Engineer: A proline sits in a loop of this site, among residues that mostly belong to helices. The target is a DUF1428 domain-containing protein from Bacillaceae, possibly just one domain of it, and the binder is a 77-residue minibinder.

Target sequence: MAHLLVYLYKIKPEAKEKFLEISAKTNKKFQEYGGVTEQIFKLSPSSKNYGISLIPEKLDVKEDEELWIGLLHFQSEEHVRITMEDFDSDKEVNELLNEFVAHVAPLDHILFGEFVSEHTTIKR

Starting binder: SRLARAERRVRKLEENLVDVVGKFEAQRAIVATGEDASPEAKQYLADLEKMVPATLYMLQQAILALEQVIRDEENAQ

Co-folded model of the target and the binder:
């Protein structure tokens, strides 16, 4: 079953350049270890009222912060395991995490979840 | 090999643990001596304090996995 790893980042605008620099280096490691890329998106402002809650309100995103999402698509649980075992132990990756918390945002401004597809895409 | 990969993963995490502990101790001294006692410096210290046990947990899991690989190879011989 396909796995989706989701990261949410609360970033101040002045840290954006460093955040994106770290993201690019991190993606080289994701490609090296798993052949995957974290797709990074900035939350677009929205004034639409659909009657459901907006993400920034629920995550306590401040007026001086931007919300970013990172998406990693894996083919299976095994693909995640093999990739992340190498990724999490890599010295340069460890240094990139330290640079993030030192210069971009605190650890509690990173939210993480792993989602599993219970329905694969329609087989073709 | 499976054994060599497991051994390498343990060694890499040991190195990561040494590194994060060193950063924690350095930052603790910076805050404690007043060299930088800003809210930002204290937040970085708090984050490092969380990263130490997180790294230790990963190392412990890697050691358990290595022990299983050793048992599996011994049973196969």
């Amino acid at each position: 079953m396909a796995h989706l790893l989701v990261y949410l980042y609360k970033i101040k605008p002045e840290a954006k350049e460093k955040f994106l620099e770290i993201s690019a280096k991190t993606n080289k490691k994701f490609q090296e270890y798993g052949g995957v890329t974290e797709q990074i998106f900035k939350l677009s402002p929205s004034s639409k009222n659909y009657g459901i809650s907006l993400i920034p309100e629920k995550l306590d995103v401040k007026e001086d912060e931007e919300l970013w999402i990172g998406l990693l698509h894996f083919q299976s649980e095994e693909h995640v395991r093999i990739t992340m075992e190498d990724f999490d132990s890599d010295k340069e990756v460890n240094e990139l995490l330290n640079e993030f918390v030192a210069h971009v945002a605190p650890l509690d401004h990173i939210l993480f979840g792993e989602f599993v597809s219970e329905h694969t895409t329609i087989k073709r | 090999s499976r054994l060599a990969r497991a051994e390498r993963r343990v060694r890499k995490l040991e190195e990561n643990l040494v590194d994060v502990v060193g950063k924690f101790e350095a930052q603790r001294a910076i805050v404690a001596t007043g060299e930088d006692a800003s809210p930002e410096a204290k937040q970085y210290l708090a984050d490092l304090e969380k990263m130490v046990p997180a790294t230790l947990y990963m190392l412990q899991q890697a050691i358990l996995a290595l022990e299983q690989v050793i048992r599996d190879e011994e049973n196969a011989q």

Analyst: Every structure and outcome we discuss is computed, and none is measured.

Engineer: What is the impact of Arg9Lys + Asp47Ser on binding?

Analyst: Predicted binding strength falls sharply. Arg9, on the binder's first helix, lies against target Glu85 and hydrogen-bonds to its backbone. Asp47, on the second helix, touches target Val101, Pro106 and Leu107, bonding to the Leu107 backbone. Both replacements are shorter and might miss those bonds, but the variant has no reliable pose to show it.

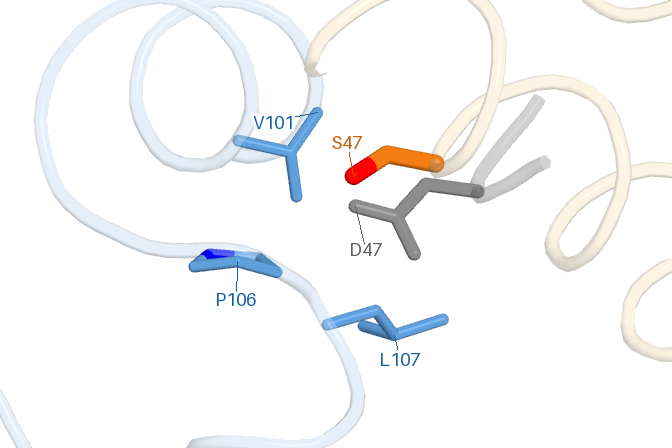
Asp47Ser by target Val101, Pro106 and Leu107, with the old side chain gray, the new one orange and target residues blue. Here and below, any dashes link polar atoms that lie close in one sampled model; the text goes by what most predictions agree on, which may be fewer bonds.

Engineer: Does Lys12Arg hurt binding?

Analyst: No, it is predicted to help, and this design becomes the incumbent. Either side chain rests on target Ser89 from the first helix. The gain appears nearby: binder Arg5 now bonds to the backbone of target Ile82 and forms a salt bridge with Glu85, despite approaching the like-charged Arg81. Arginine may settle the helix more favorably against this acidic stretch.

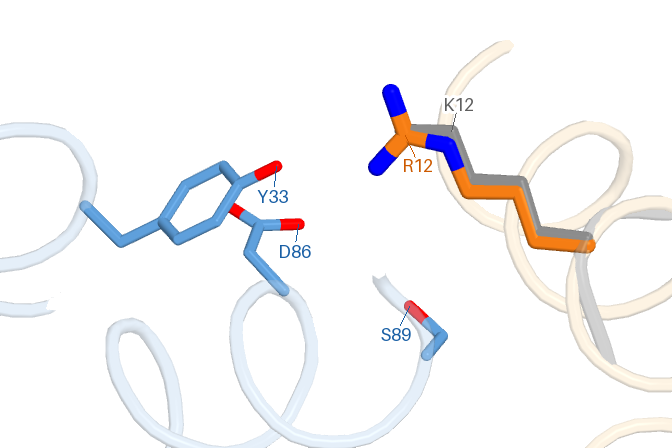
Lys12Arg with target Tyr33, Asp86 and Ser89.

Engineer: Choose a label for Leu13Asn + Asp47Tyr: beneficial, detrimental or neutral.

Analyst: Strongly detrimental in the prediction. Binder Leu13 sits against target Ser89, and asparagine makes that greasy contact polar. Tyrosine puts a large ring where Asp47 meets target Pro106 and Leu107. No dependable pose emerges, and either substitution could be responsible.

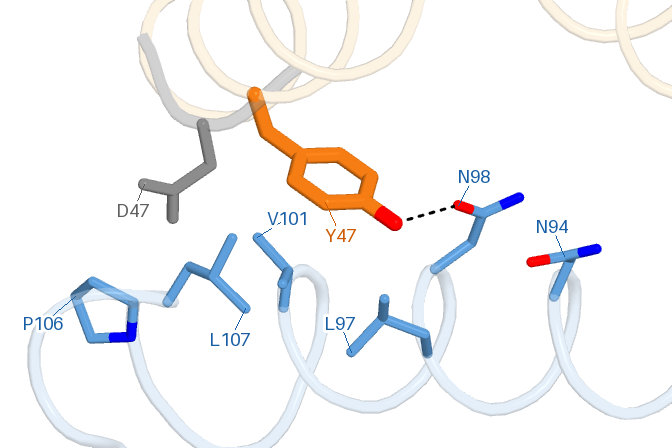
Asp47Tyr with target Asn94, Leu97, Asn98, Val101, Pro106 and Leu107.

Engineer: Does Arg9Leu + Lys50Arg do anything to binding?

Analyst: Yes, it greatly weakens modelled binding, leaving the placement uncertain. Leucine's side chain cannot hydrogen-bond to the backbone of target Glu85. Binder Lys50 only grazes target Leu107 and its replacement keeps the charge, so I suspect position 9, without proof.

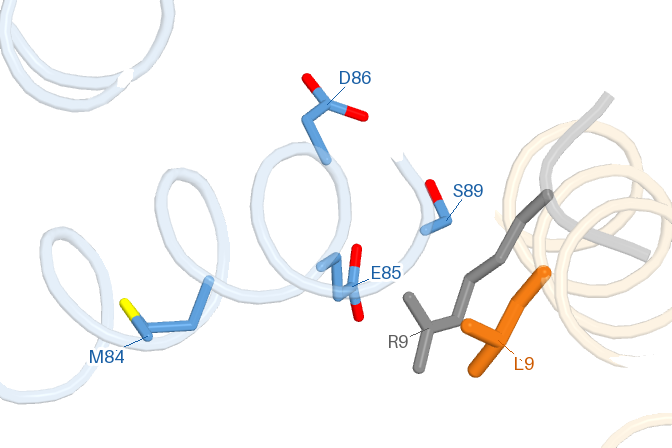
Arg9Leu with target Met84, Glu85, Asp86 and Ser89.

Engineer: How does Asn16His + Tyr44Gln affect binding strength?

Analyst: It is expected to drop steeply, with no trustworthy pose. Binder Asn16 bonds to the backbone of target Ser89 and leans on Asn94. Binder Tyr44 covers target Asn98, Val101 and Ala102, and hydrogen-bonds to Asn98. Histidine changes the bonding geometry and glutamine gives up the ring, so both helices may lose their hold.

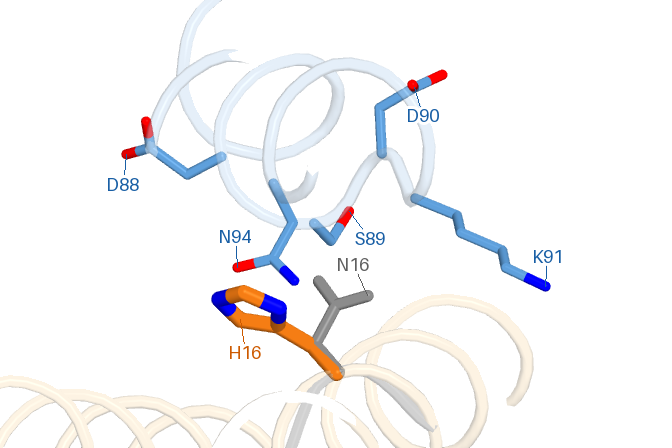
Asn16His, overlaid on the earlier pose, with target Asp88, Ser89, Asp90, Lys91 and Asn94.

Engineer: Before Arg9Phe + Glu25Tyr goes on an order sheet, does binding suffer?

Analyst: Yes, badly, according to the prediction, and the docking becomes unclear. Binder Glu25 has no lasting contact with the target. Phenylalanine at position 9 offers bulk but neither charge nor a side-chain donor for target Glu85, making it the likelier cause.

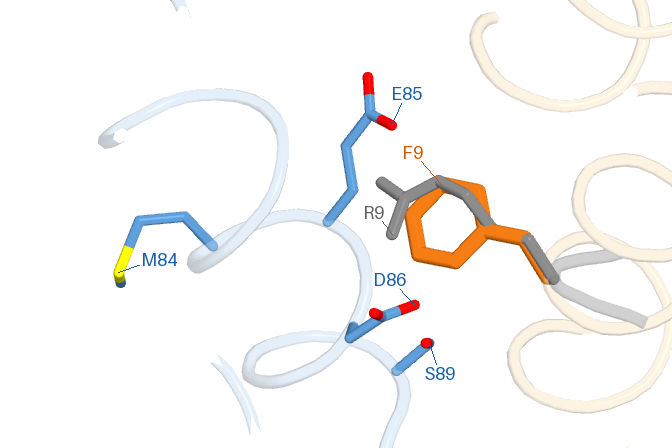
Arg9Phe, overlaid on the earlier pose, with target Met84, Glu85, Asp86 and Ser89.

Engineer: Which label fits Arg5Tyr?

Analyst: Detrimental, as computed. In the incumbent, binder Arg5 forms salt bridges with target Glu85 and Asp86 and bonds to the Ile82 backbone. Tyrosine touches and hydrogen-bonds to Asp86 alone. In this design, that seems not to repay the lost charge pairing, even with the repulsion from target Arg81 gone.

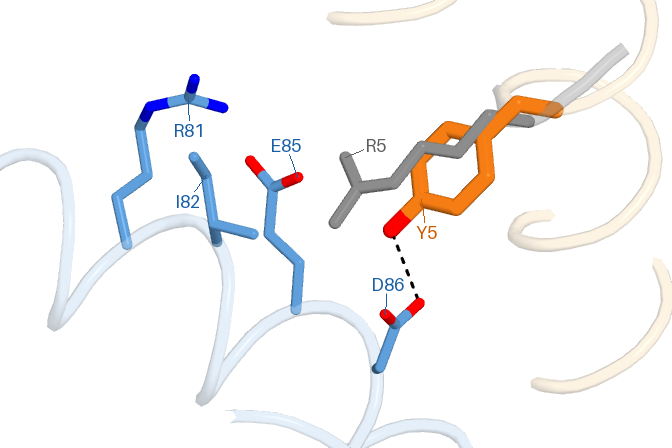
Arg5Tyr with target Arg81, Ile82, Glu85 and Asp86.

Engineer: Does Leu13Lys + Tyr44Leu make any difference?

Analyst: Yes, predicted binding is much weaker, and no convincing arrangement remains. Lysine brings a charge to the contact with target Ser89. Leucine stays hydrophobic at binder position 44 but cannot hydrogen-bond to target Asn98. Their effects cannot be separated.

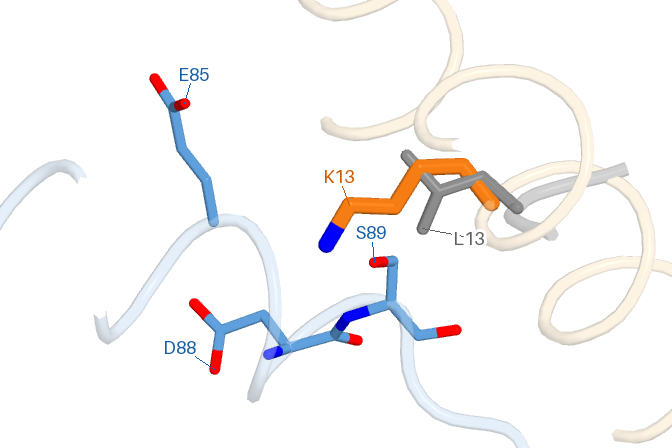
Leu13Lys, overlaid on the earlier pose, with target Glu85, Asp88 and Ser89.

Engineer: What is the impact of Asp47Gly?

Analyst: Predicted binding strength is essentially unaffected, and the incumbent stays. Glycine loses the contacts with target Pro106 and Leu107, backbone bond included, and merely brushes Val101. Binder Gln43 gains a hydrogen bond to the Val101 backbone, which may compensate. So losing the aspartate is unlikely by itself to explain the earlier rounds that changed it.

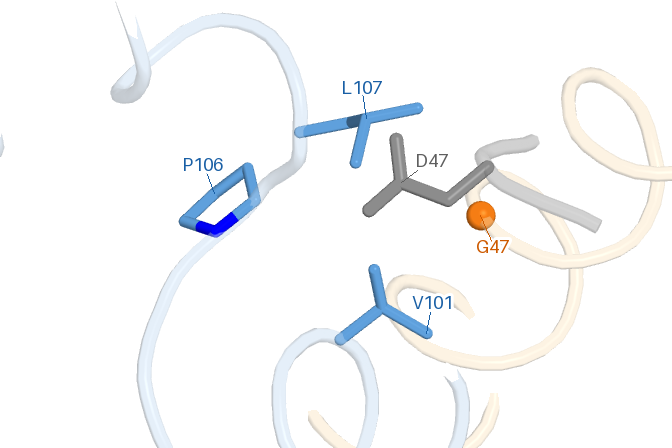
Asp47Gly with target Val101, Pro106 and Leu107.

Engineer: Would Arg9Tyr + Arg12Tyr hurt?

Analyst: Yes, computed binding suffers heavily, and the pose is unresolved. These binder arginines lie against target Glu85 and Ser89, respectively. Tyrosines can donate hydrogen bonds, but they are stiffer and uncharged, plausibly a poor trade beside so many target carboxylates.

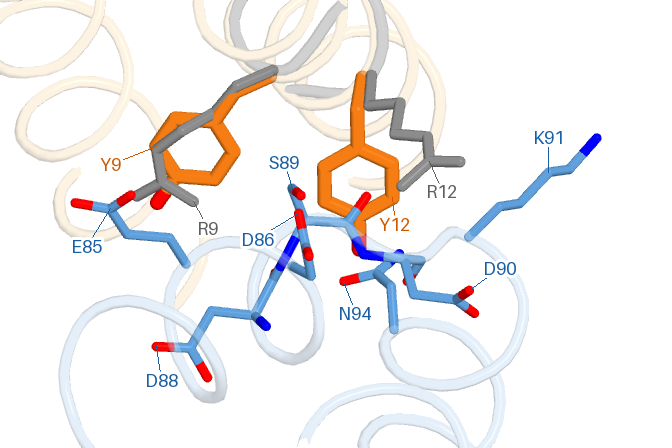
Arg9Tyr + Arg12Tyr, overlaid on the earlier pose, with target Glu85, Asp86, Asp88, Ser89, Asp90, Lys91 and Asn94.

Engineer: Beneficial, detrimental or neutral: Asn16Gln + Lys50Met?

Analyst: Highly detrimental in the model, with no settled pose. Glutamine keeps the amide of binder Asn16 but extends it by a carbon, perhaps spoiling the bond to the target's Ser89 backbone. Methionine removes a charge at the fringe, near target Leu107, and may also contribute.

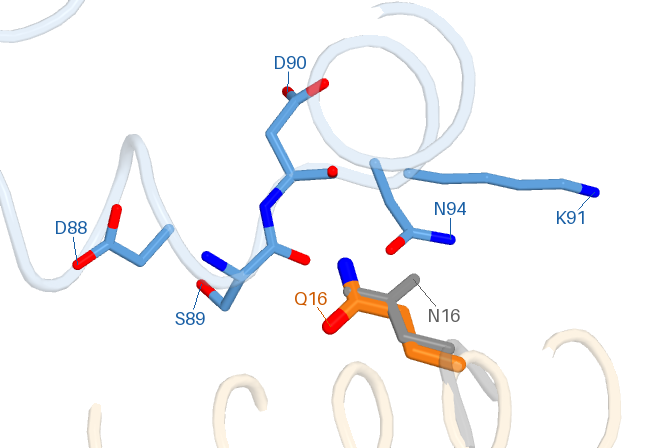
Asn16Gln, overlaid on the earlier pose, with target Asp88, Ser89, Asp90, Lys91 and Asn94.

Engineer: Does Arg9Lys alone do anything?

Analyst: Yes, it weakens predicted binding drastically, and the binder no longer has a credible placement. This isolates position 9. Lysine keeps the positive charge, so charge is evidently insufficient. I infer that arginine's reach and flat guanidinium group are what let it lie on target Glu85 and bond to its backbone.

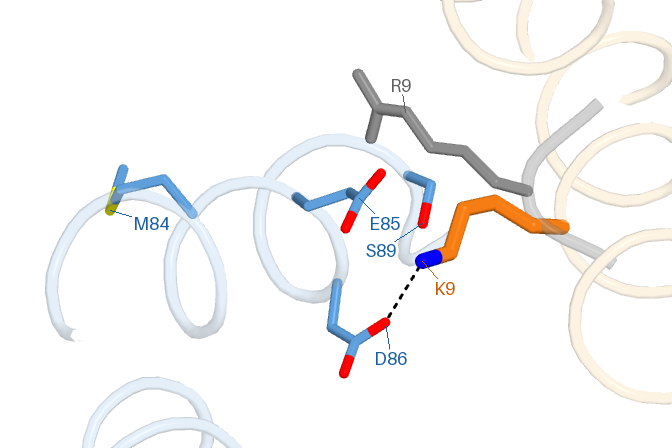
Arg9Lys with target Met84, Glu85, Asp86 and Ser89.

Engineer: What happens to binding with Tyr44Phe + Leu48Tyr?

Analyst: Its modelled strength decreases greatly. Binder Phe44 still covers target Val101 and Ala102 but lets go of Asn98. Position 48, a turn along the second helix, goes from skimming Asn98 to touching it and hydrogen-bonding to it. Meanwhile binder Lys23 loses its contact with Asn98. Moving the hydroxyl apparently fails to reproduce the original fit, though these contacts hardly explain so large a loss.

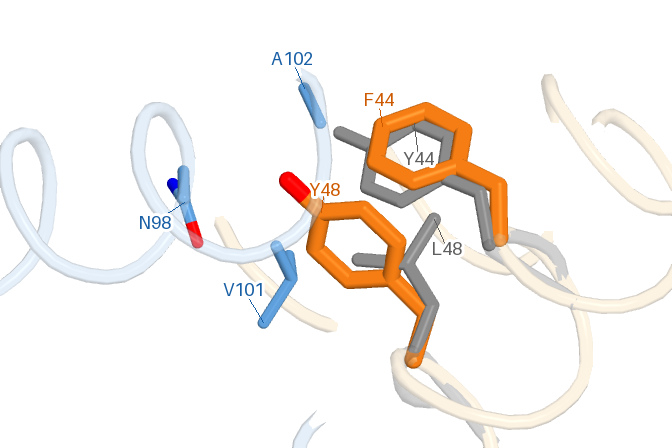
Tyr44Phe + Leu48Tyr with target Asn98, Val101 and Ala102.

Engineer: Is binding harmed by Asp19Gly + Lys23Tyr?

Analyst: No, the prediction improves, and both substitutions pass into the new incumbent. On the binder's first helix, glycine gives up Asp19's hydrogen bond to target Asn94. Tyr23 rests on target Asn98, as the lysine did, and adds a hydrogen bond to Glu95. Binder Arg5 also loses its close approach to target Arg81. A ring with a polar tip may suit this spot, but the credit belongs to the pair.

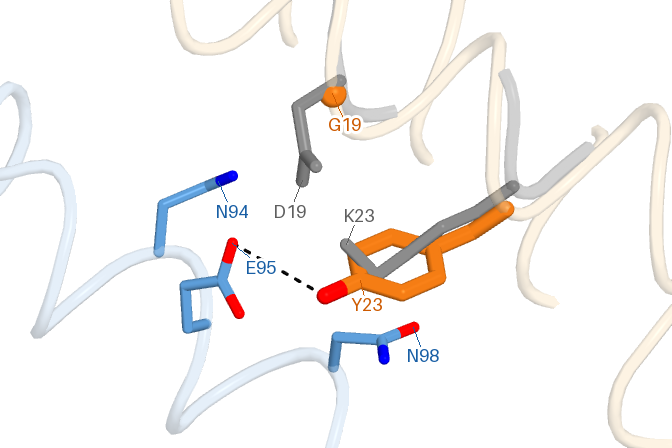
Asp19Gly + Lys23Tyr with target Asn94, Glu95 and Asn98.

Engineer: How would you label Arg9Ile + Tyr44Met?

Analyst: Severely detrimental, as predicted, with no clear binding mode. In this incumbent, binder Arg9 adds a salt bridge with target Asp88 to its hold on Glu85. Isoleucine can supply neither that bridge nor the backbone bond, and methionine lacks the ring and hydroxyl that Tyr44 presents to target Asn98.

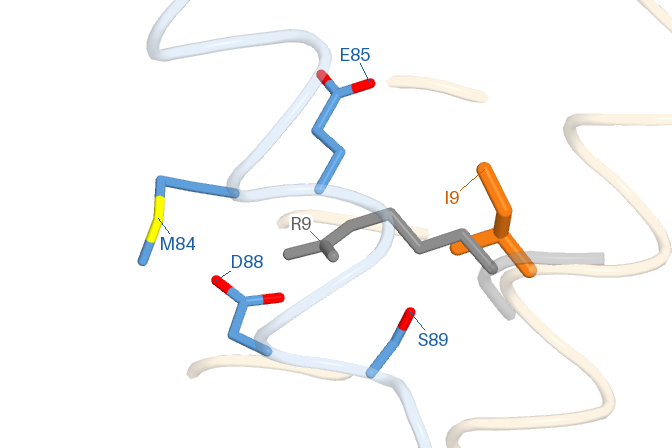
Arg9Ile, overlaid on the earlier pose, with target Met84, Glu85, Asp88 and Ser89.

Engineer: Does Gly19Asp + Leu56Tyr change anything?

Analyst: Yes, it strengthens predicted binding, and the incumbent takes on both. The restored binder Asp19 now forms a salt bridge with target Lys91, although it sits near the like-charged Glu95. Position 56, on the second helix, makes no persistent target contact before or after, and binder Lys50 slips off target Leu107. The salt bridge is a plausible reason, as is replacing a flexible glycine within a helix, but an indirect effect of Tyr56 remains possible.

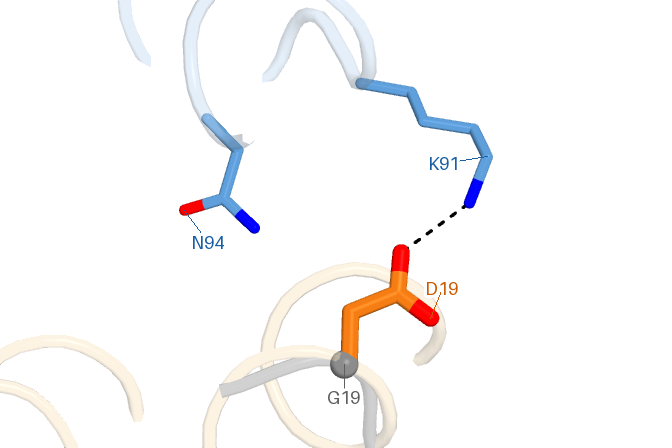
Gly19Asp with target Lys91 and Asn94.

Engineer: What is the impact of Arg5Tyr on this incumbent?

Analyst: Computed binding strength is about the same, so Arg5 stays. Tyrosine again trades the hold on target Ile82 and the salt bridges with Glu85 and Asp86 for a contact and hydrogen bond with Asp86. The local contacts do not explain why that now costs so little. Perhaps the rest of this interface depends less on position 5.

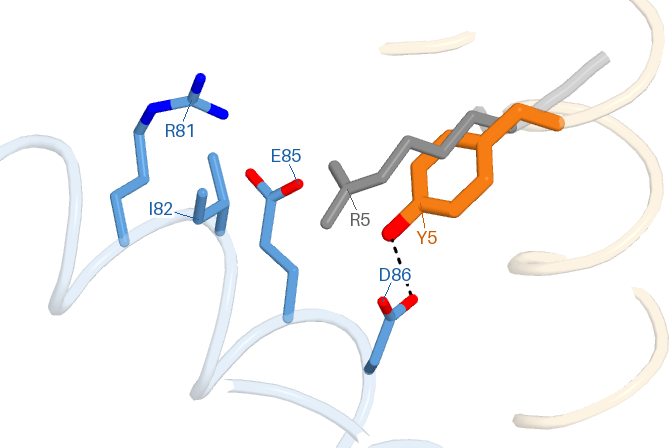
Arg5Tyr with target Arg81, Ile82, Glu85 and Asp86.

Engineer: Does Arg9Phe + Glu14Tyr hurt binding?

Analyst: Yes, the expected loss is large, and the pose is undetermined. Binder Glu14 has no regular partner on the target, while phenylalanine removes the group that bonds to the backbone of target Glu85. That agrees with every other replacement of Arg9, although Tyr14 is not tested alone.

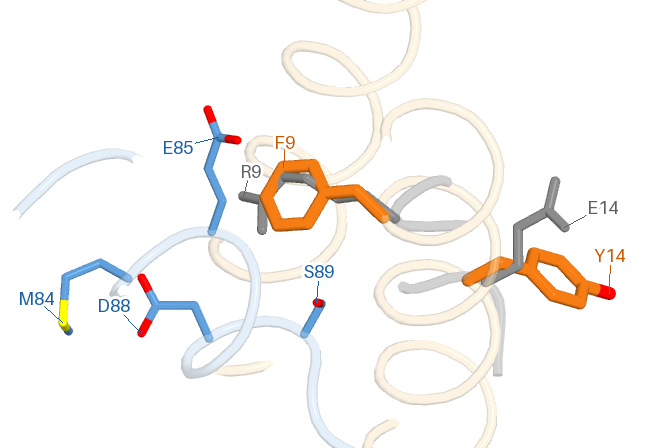
Arg9Phe, overlaid on the earlier pose, with Glu14Tyr and target Met84, Glu85, Asp88 and Ser89.

Engineer: Which design comes out best overall?

Analyst: The one carrying Lys12Arg + Lys23Tyr + Leu56Tyr, with Asp19 back as it began. It is predicted to bind far better than the start, and its interface is modelled with confidence.

Final binder: SRLARAERRVRRLEENLVDVVGYFEAQRAIVATGEDASPEAKQYLADLEKMVPATYYMLQQAILALEQVIRDEENAQ

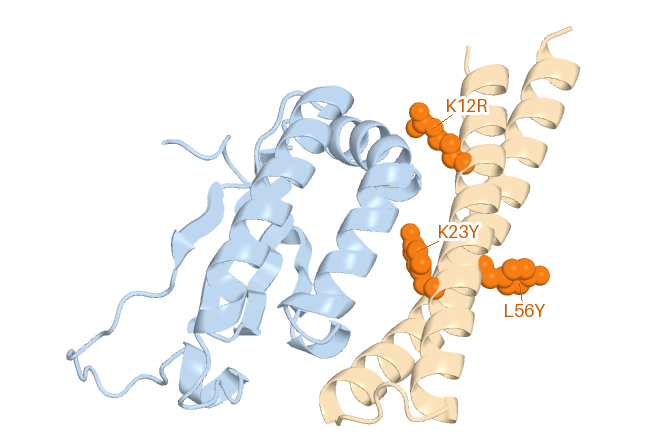
The final complex, with the target pale blue, the binder pale orange and side chains that differ from the start as orange spheres.

Engineer: So what does this target want from a binder?

Analyst: The predictions favor arginines along the first helix, facing the target's acidic stretch. Binder Arg9, against target Glu85, has the clearest case, since even lysine fails to replace it. Arg12 does better than lysine over target Ser89, and Arg8 pairs with Asp86. Arg5 bridges target Glu85 and Asp86, though the final design tolerates tyrosine there.

Further along, they favor binder Leu13 on target Ser89, the short amide of Asn16 at the Ser89 backbone, Asp19 beside Lys91, and Tyr23 on Asn98. On the second helix, they favor Tyr44, whose ring and hydroxyl suit target Asn98, Val101 and Ala102. The evidence for all of these comes from paired substitutions, so it is less certain. Binder Met51 supplies hydrophobic contact with target Leu97 and Val101 but is never varied, while Asp47 can give way to glycine at little predicted cost.

Above all, the predictions argue against replacing Arg9, and more tentatively against disturbing Leu13, Asn16 or Tyr44, even with a similar side chain.